User: The target is an MmcQ-like protein from Bacteroidota: MDIESLCDYAGSFKYVEQDFPFGEEVLVFKVGGKIFLLVSLDSYDGFNVKCDPEYALTLRETYSGIQPGYHMNKKHWNTINIHADVTIPLMQELIRHSYELVFQSLTKKVKEALASAG

The starting binder is a nanobody: QVQLQESGGGLVQAGGSLRLSCAASRSNSRIPDMNWYRQPPGMQRELVATIFFFGGLYYADSVKGRFTISRDRARNTVYLQMNSLKPEDTGVYYCNAIALDRLRGRPASYWGQGTQVTVSS

Predicted complex (target, then binder):
């Protein structure tokens, strides 16, 4: 999954914003002010997504290309290696899953504000 | 150890519909994803659809808008609803799961025996 395809997919969800809060080398995707995807642009070897903690453990056991998140909460974040055993459909599902988790974690007021602005 | 059994195949005219079922044996391991593959006559197996553990869906381009994958967790059964069938949909349809092989400590692929789908023009 090349960087253009990843950005197109991650940006296709509602209310998504891009940002560089950690410098120009790390692109983040946010919804409601919260990050759901991080990508290193210096060396695009993978990306980081939020995941249900039990599903994250199962994924790490099943796929060598899925490891505990780097610099993020390891219980809730995975790093996905784009060069290993993770298929494009699974990469997309893990991005979608992260977006859903983060969106569902938003307060009712934030969700209402997003819907009104949009 | 996962055992998969397909059913629901048959002969149908082009434009018709079929519903395939895949019953999975219960296991101590979580099965993260369930797949449908098909093997056209004289060709390699190809992925048709996936239902992911948290409900995400994938469809091959050739079946988008015509096929629907779904799951009944209470019956441990996955379904493939196939509408607007074409002769090129003819083949053996296989249910597939990837789960941890507890004896070997590594992922393994589990397959059903397949069900024949034949679409006449």
């Amino acid at each position: 999954m090349d960087i253009e395809s990843l950005c197109d997919y991650a940006g296709s969800f509602k209310y998504v914003e891009q940002d560089f809060p950690f410098g120009e080398e790390v692109l983040v995707f946010k919804v409601g002010g919260k990050i759901f995807l991080l990508v290193s642009l210096d060396s695009y070897d993978g990306f980081n997504v939020k995941c249900d903690p039990e599903y994250a453990l199962t994924l790490r056991e099943t796929y060598s290309g899925i490891q505990p998140g780097y610099h993020m909460n390891k219980k809730h974040w995975n790093t996905i290696n784009i060069h290993a055993d993770v298929t494009i459909p699974l990469m997309q599902e893990l991005i979608r899953h992260s977006y859903e988790l983060v969106f569902q974690s938003l307060t009712k007021k934030v969700k209402e504000a997003l819907a009104s602005a949009g | 150890q996962v055992q998969l059994q397909e059913s629901g195949g048959g002969l149908v005219q082009a434009g018709g519909s079929l519903r395939l079922s895949c019953a999975a044996s219960r296991s101590n391991s979580r099965i993260p994803d369930m797949n449908w593959y098909r093997q056209p006559p004289g060709m390699q197996r190809e992925l048709v659809a996936t239902i992911f553990f948290f409900g995400g869906l994938y469809y091959a381009d050739s079946v988008k808008g015509r096929f629907t994958i779904s799951r009944d967790r209470a019956r441990n059964t996955v379904y493939l609803q196939m509408n607007s069938l074409k002769p090129e949909d003819t083949g053996v349809y296989y249910c597939n799961a990837i789960a941890l092989d507890r004896l070997r400590g590594r992922p393994a692929s589990y397959w059903g025996q397949g069900t024949q789908v034949t679409v006449s023009s």

How does it sit?

Advisor: Numbering runs sequentially along each chain, without an antibody scheme. CDR1's P32 rests on target T58, and CDR3's I98 and P107 on target T62. In CDR2, F52 covers the target's helical P89, L90 and E93, with Y58 also on P89. Binder F53 and F54 share target Y55, and F54 reaches target D52 and H97. All structures and outcomes here are model predictions, and experiments could disagree.

User: The start is our first reference. The first mutant has P32V, at the contact with target T58, and L103I, which has no steady contact. What is the predicted effect?

Advisor: Improvement. V32 brushes target Y55, T58, L59 and T62, and binder L100 now meets target E61. I103 still has no lasting partner. Valine may fit this helix better, though neither change is tested alone. This becomes the reference.

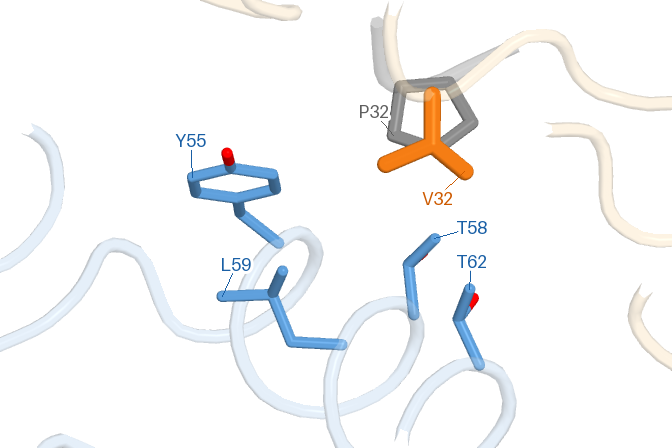
P32V near target Y55, T58, L59 and T62, with the old side chain gray, the new one orange and target residues blue. Dashes in these pictures mark polar contacts in a single prediction; the discussion ignores those that don't recur across predictions.

User: F53 lies on target Y55, and G105 has no stable contact. What do F53L and G105R do to predicted affinity?

Advisor: They raise it. L53 touches both target Y55 and T58, while R105 forms a salt bridge with target E61. Either the packing or the charge pairing could be responsible. Both carry forward.

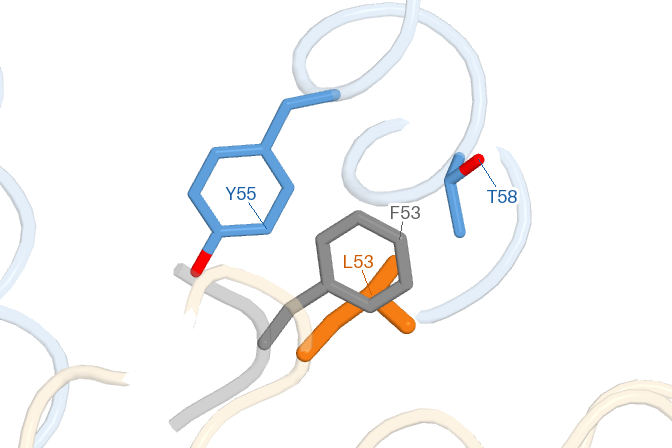
F53L with target Y55 and T58.

User: D33 hydrogen-bonds to target Y63, and F52 covers target P89, L90 and E93. Rate D33F with F52Y as positive, negative or null.

Advisor: Negative, by prediction. F33 trades the hydrogen bond for packing on target Y55, L59, T62 and Y63. Y52 bonds to target T87 but leaves E93. The binder shifts, and R30 gains salt bridges to target D52 and E54, but both R30 and L53 lose target T58. The added bulk may displace a better fit.

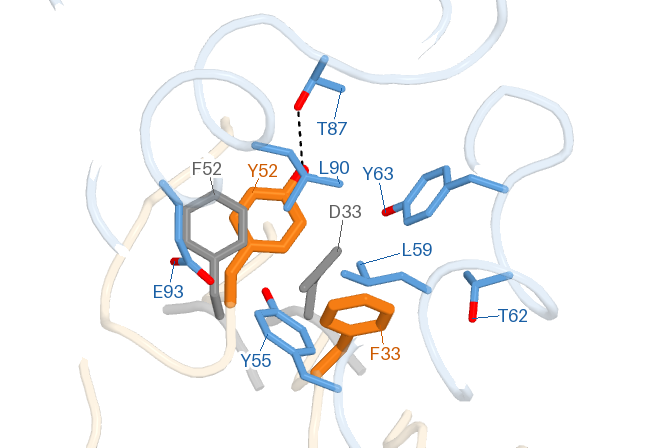
D33F and F52Y among target Y55, Y63, T87, L90 and E93.

User: Is F52L with R105N expected to bind more tightly than the reference? These positions hold the target's P89 patch and the bridge to E61.

Advisor: No; predicted binding is far weaker, with no reliable pose. Losing the ring, the charge or both could explain it.

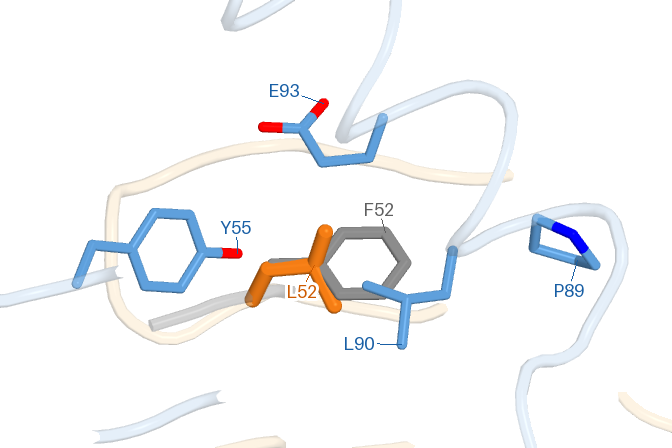
F52L laid onto the earlier pose, near target Y55, P89, L90 and E93.

User: Binder Y58 leans on target P89. What is the prediction for Y58W?

Advisor: Improvement. W58 keeps P89 and adds a hydrogen bond to target Q92. Tryptophan offers a broad face for proline and a ring NH for bonding, which probably explains the gain. This is the new reference.

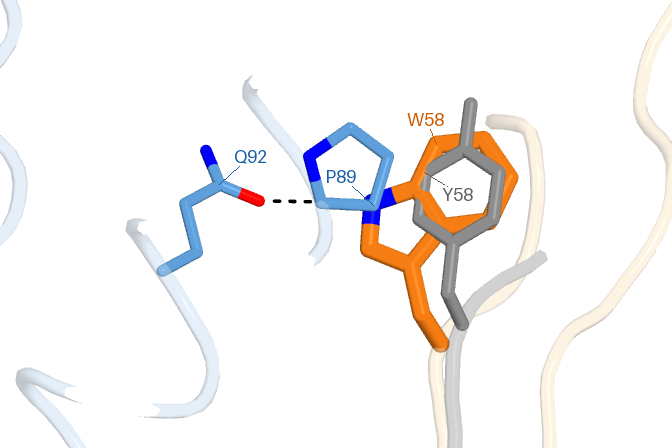
Y58W with target P89 and Q92.

User: G56 grazes target E93 and R96, and I98 now only grazes target T62 and Y63. Tell me what G56F with I98M does to modelled affinity.

Advisor: It lowers it sharply. Both larger residues pack against those same partners, and binder F54 settles on target H97, but V32 and L53 lose target T58. Filling these gaps may lever the binder off that helix.

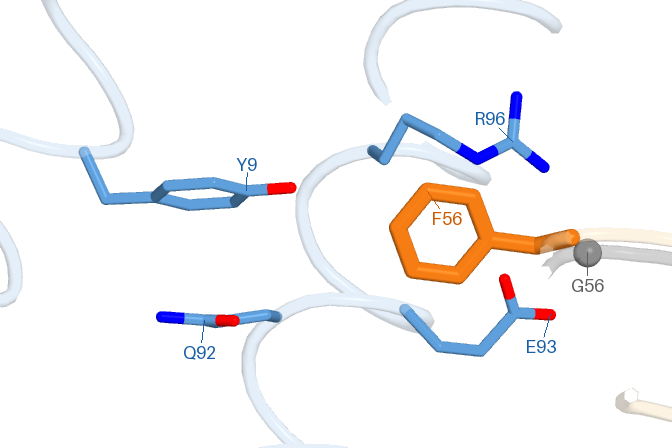
G56F near target Q92, E93 and R96.

User: How does F52M with P107L rate? F52 sits on the target's P89 patch and P107 on target T62.

Advisor: Strongly negative, most likely, and no dependable pose emerges. Flexible methionine may be a poor substitute for a flat ring, or CDR3 may need its rigid proline.

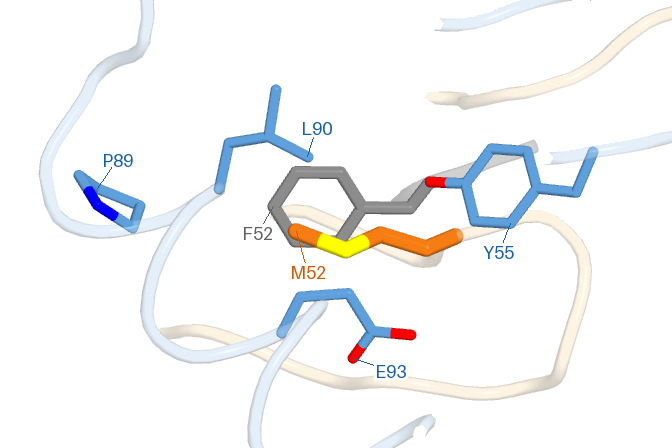
F52M near target Y55, P89, L90 and E93.

User: V32 rests on target T58 and T62, while I98 skims T62 and Y63. Do V32I and I98T tighten predicted binding?

Advisor: No, it weakens. I32 keeps T58 but loses T62, and T98 remains a marginal contact. Isoleucine may be too large here, though the threonine could also cost something.

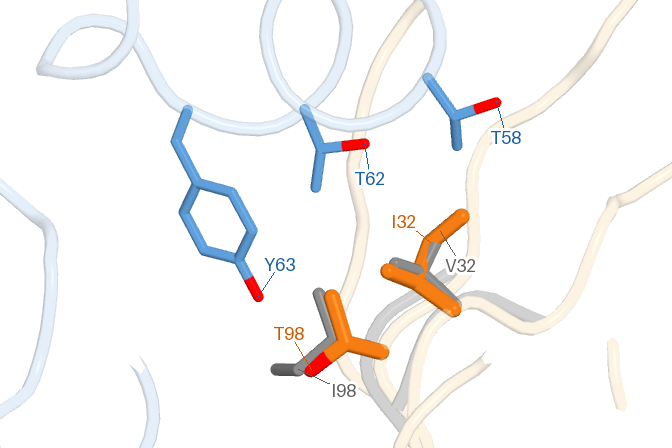
V32I and I98T with target T58, T62 and Y63.

User: Next come F52L on the target's P89 patch, I98T near target T62 and Y63, and L100D, where leucine meets target E61. The forecast?

Advisor: Decline, and a steep one, without a credible pose. The ring is gone again, and aspartate could repel E61, but the causes cannot be separated.

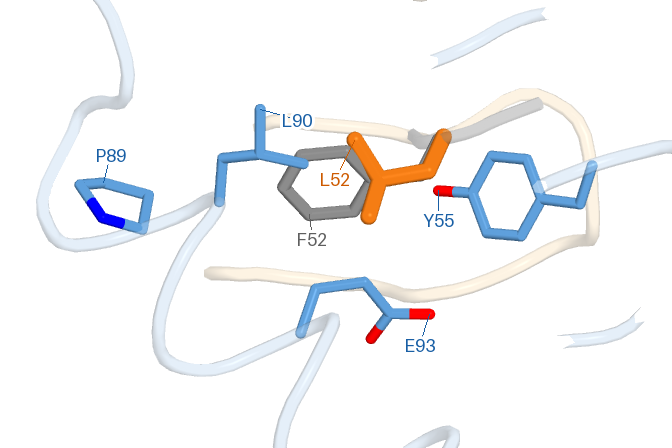
F52L overlaid on the earlier pose, beside target Y55, P89, L90 and E93.

User: L53 spans target Y55 and T58. What does L53E do to computed affinity?

Advisor: It lowers it greatly. E53 keeps only Y55, and binder V32 loses target T58 and T62, although F54 gains target H97. A charge seems ill suited to this packing site, and the disturbance spreads to CDR1.

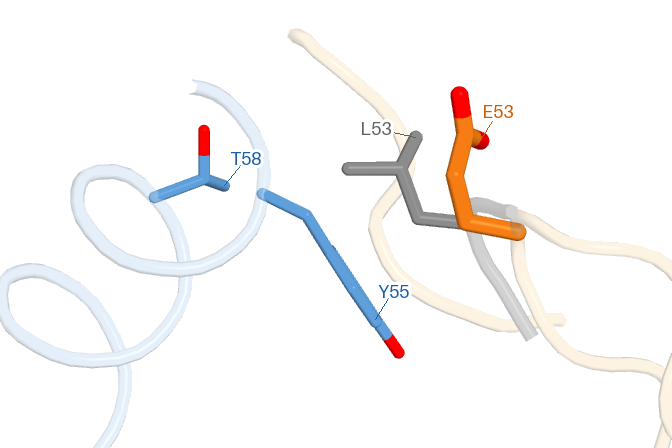
L53E with target Y55 and T58.

User: Rate G56N, where glycine lightly touches target E93 and R96.

Advisor: Negative, in the prediction. N56 packs against and hydrogen-bonds to both, and F54 gains target H97, so contacts do not explain the loss. The loop may need glycine's backbone freedom.

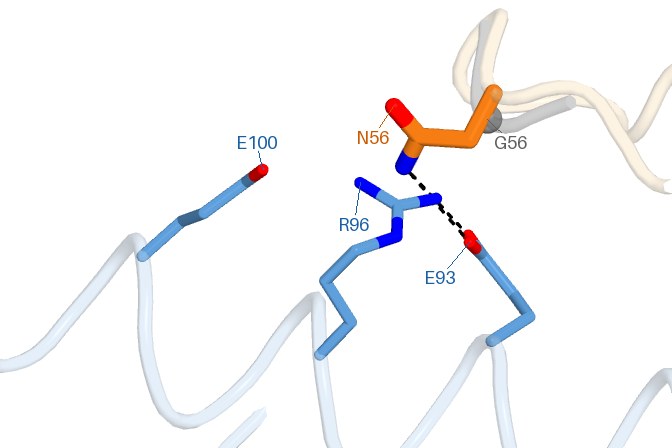
G56N near target E93, R96 and E100.

User: D33 bonds to target Y63, and D101 has no regular partner. Is tighter binding predicted for D33E with D101G?

Advisor: Yes. E33 keeps the bond and G101 makes no steady contact, leaving no obvious explanation. Longer reach or a more flexible CDR3 might help. This mutant becomes the reference.

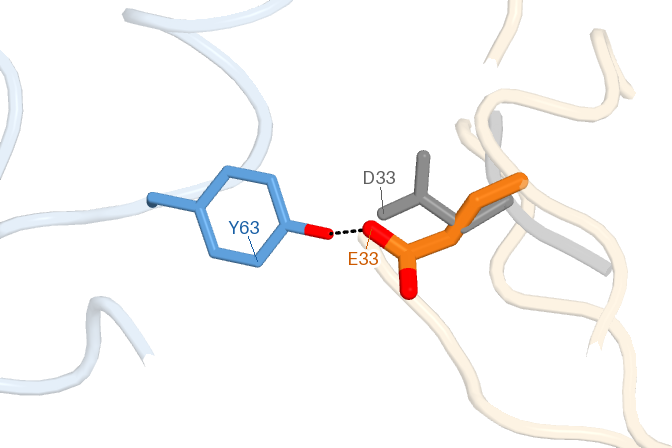
D33E with target Y63.

User: Give a verdict on the expected effect of F52N, on the target's P89 patch, with G56E, at the edge of target E93 and R96.

Advisor: Decline. It is large, and the pose is unresolved. Asparagine removes a hydrophobic face, while glutamate replaces glycine beside an acidic target residue. Either could hurt.

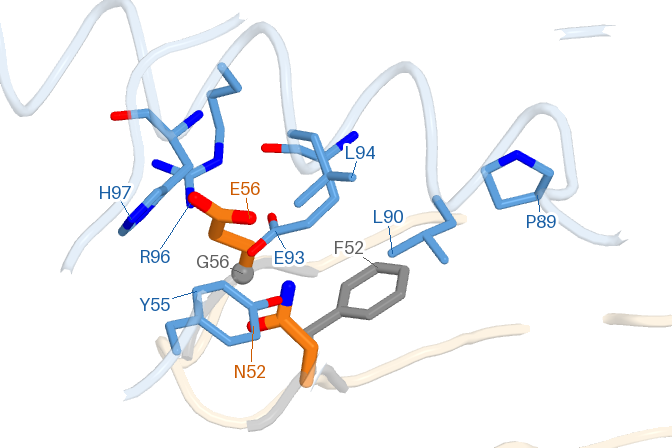
F52N and G56E laid onto the earlier pose, near target P89, L90, E93 and R96.

User: L53 touches target Y55 and T58, and G56 skirts target E93 and R96. What do L53I and G56S do to predicted affinity?

Advisor: They lower it substantially. S56 bonds to both neighbours, but I53 loses T58, and binder F52 loses target P89, which framework L47 now touches. Altered branching or the missing glycine may unsettle CDR2.

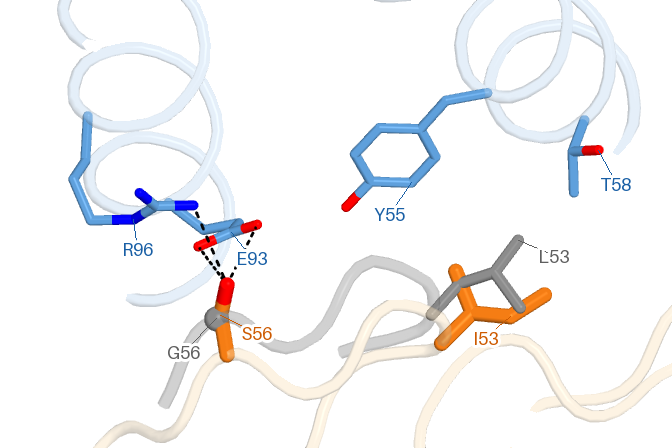
L53I and G56S with target Y55, T58, E93 and R96.

User: R30 hydrogen-bonds to target T58, F54 lies on target D52 and Y55, and R102 has no steady contact. Rate R30K, F54L and R102L together.

Advisor: Positive, most likely. K30 and L54 keep those partners, L102 stays free, and binder L47 gains target P89. Position 54 apparently needs no ring, but the source of the gain is unclear. All three join the reference.

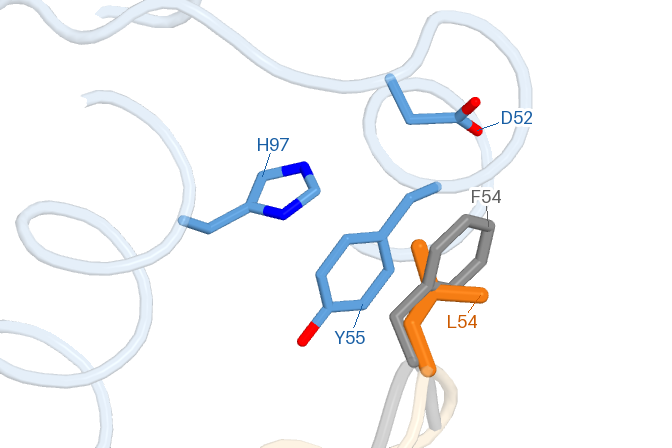
F54L near target D52, Y55 and H97.

User: L54 packs against target D52 and Y55, and W58 engages target P89 and Q92. Is L54M with W58E predicted to bind more tightly?

Advisor: No, far more weakly, with no trustworthy pose. Losing tryptophan's face against P89 is a plausible cause, though methionine may contribute.

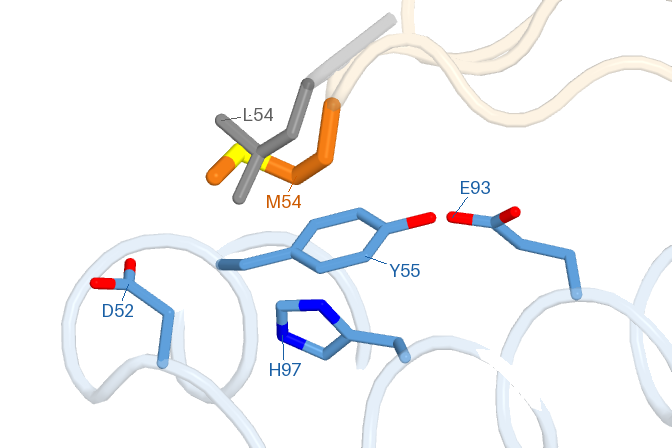
L54M near target D52, Y55, E93 and H97.

User: Which design is best overall?

Advisor: The reference that gained R30K, F54L and R102L. It also carries P32V, D33E, F53L, Y58W, D101G, L103I and G105R. Its interface is confidently modelled, and it is predicted to bind far better than the start.

Its sequence is: QVQLQESGGGLVQAGGSLRLSCAASRSNSKIVEMNWYRQPPGMQRELVATIFLLGGLWYADSVKGRFTISRDRARNTVYLQMNSLKPEDTGVYYCNAIALGLIRRRPASYWGQGTQVTVSS

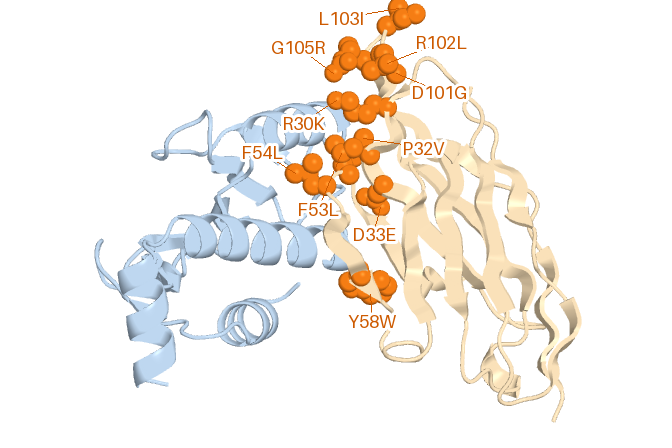
The final complex, with the target pale blue, the binder pale orange and side chains that differ from the start as orange spheres.

User: What does this target want from a binder?

Advisor: The predictions favor aromatic faces around target P89: binder F52, also covering L90 and E93, and W58, also bonding to Q92. Every mutant replacing F52 fares worse, although each carries other changes.

Along the target's Y55 to T62 helix, they favor modest hydrophobic side chains at binder V32, L53 and L54, with L100 and P107 alongside. The best design's polar contacts pair binder K30 with target T58, E33 with Y63, and R105 with E61.

They argue against an acid at binder position 53, against replacing G56, and against adding bulk or hydrogen bonds at the expense of packing on target T58.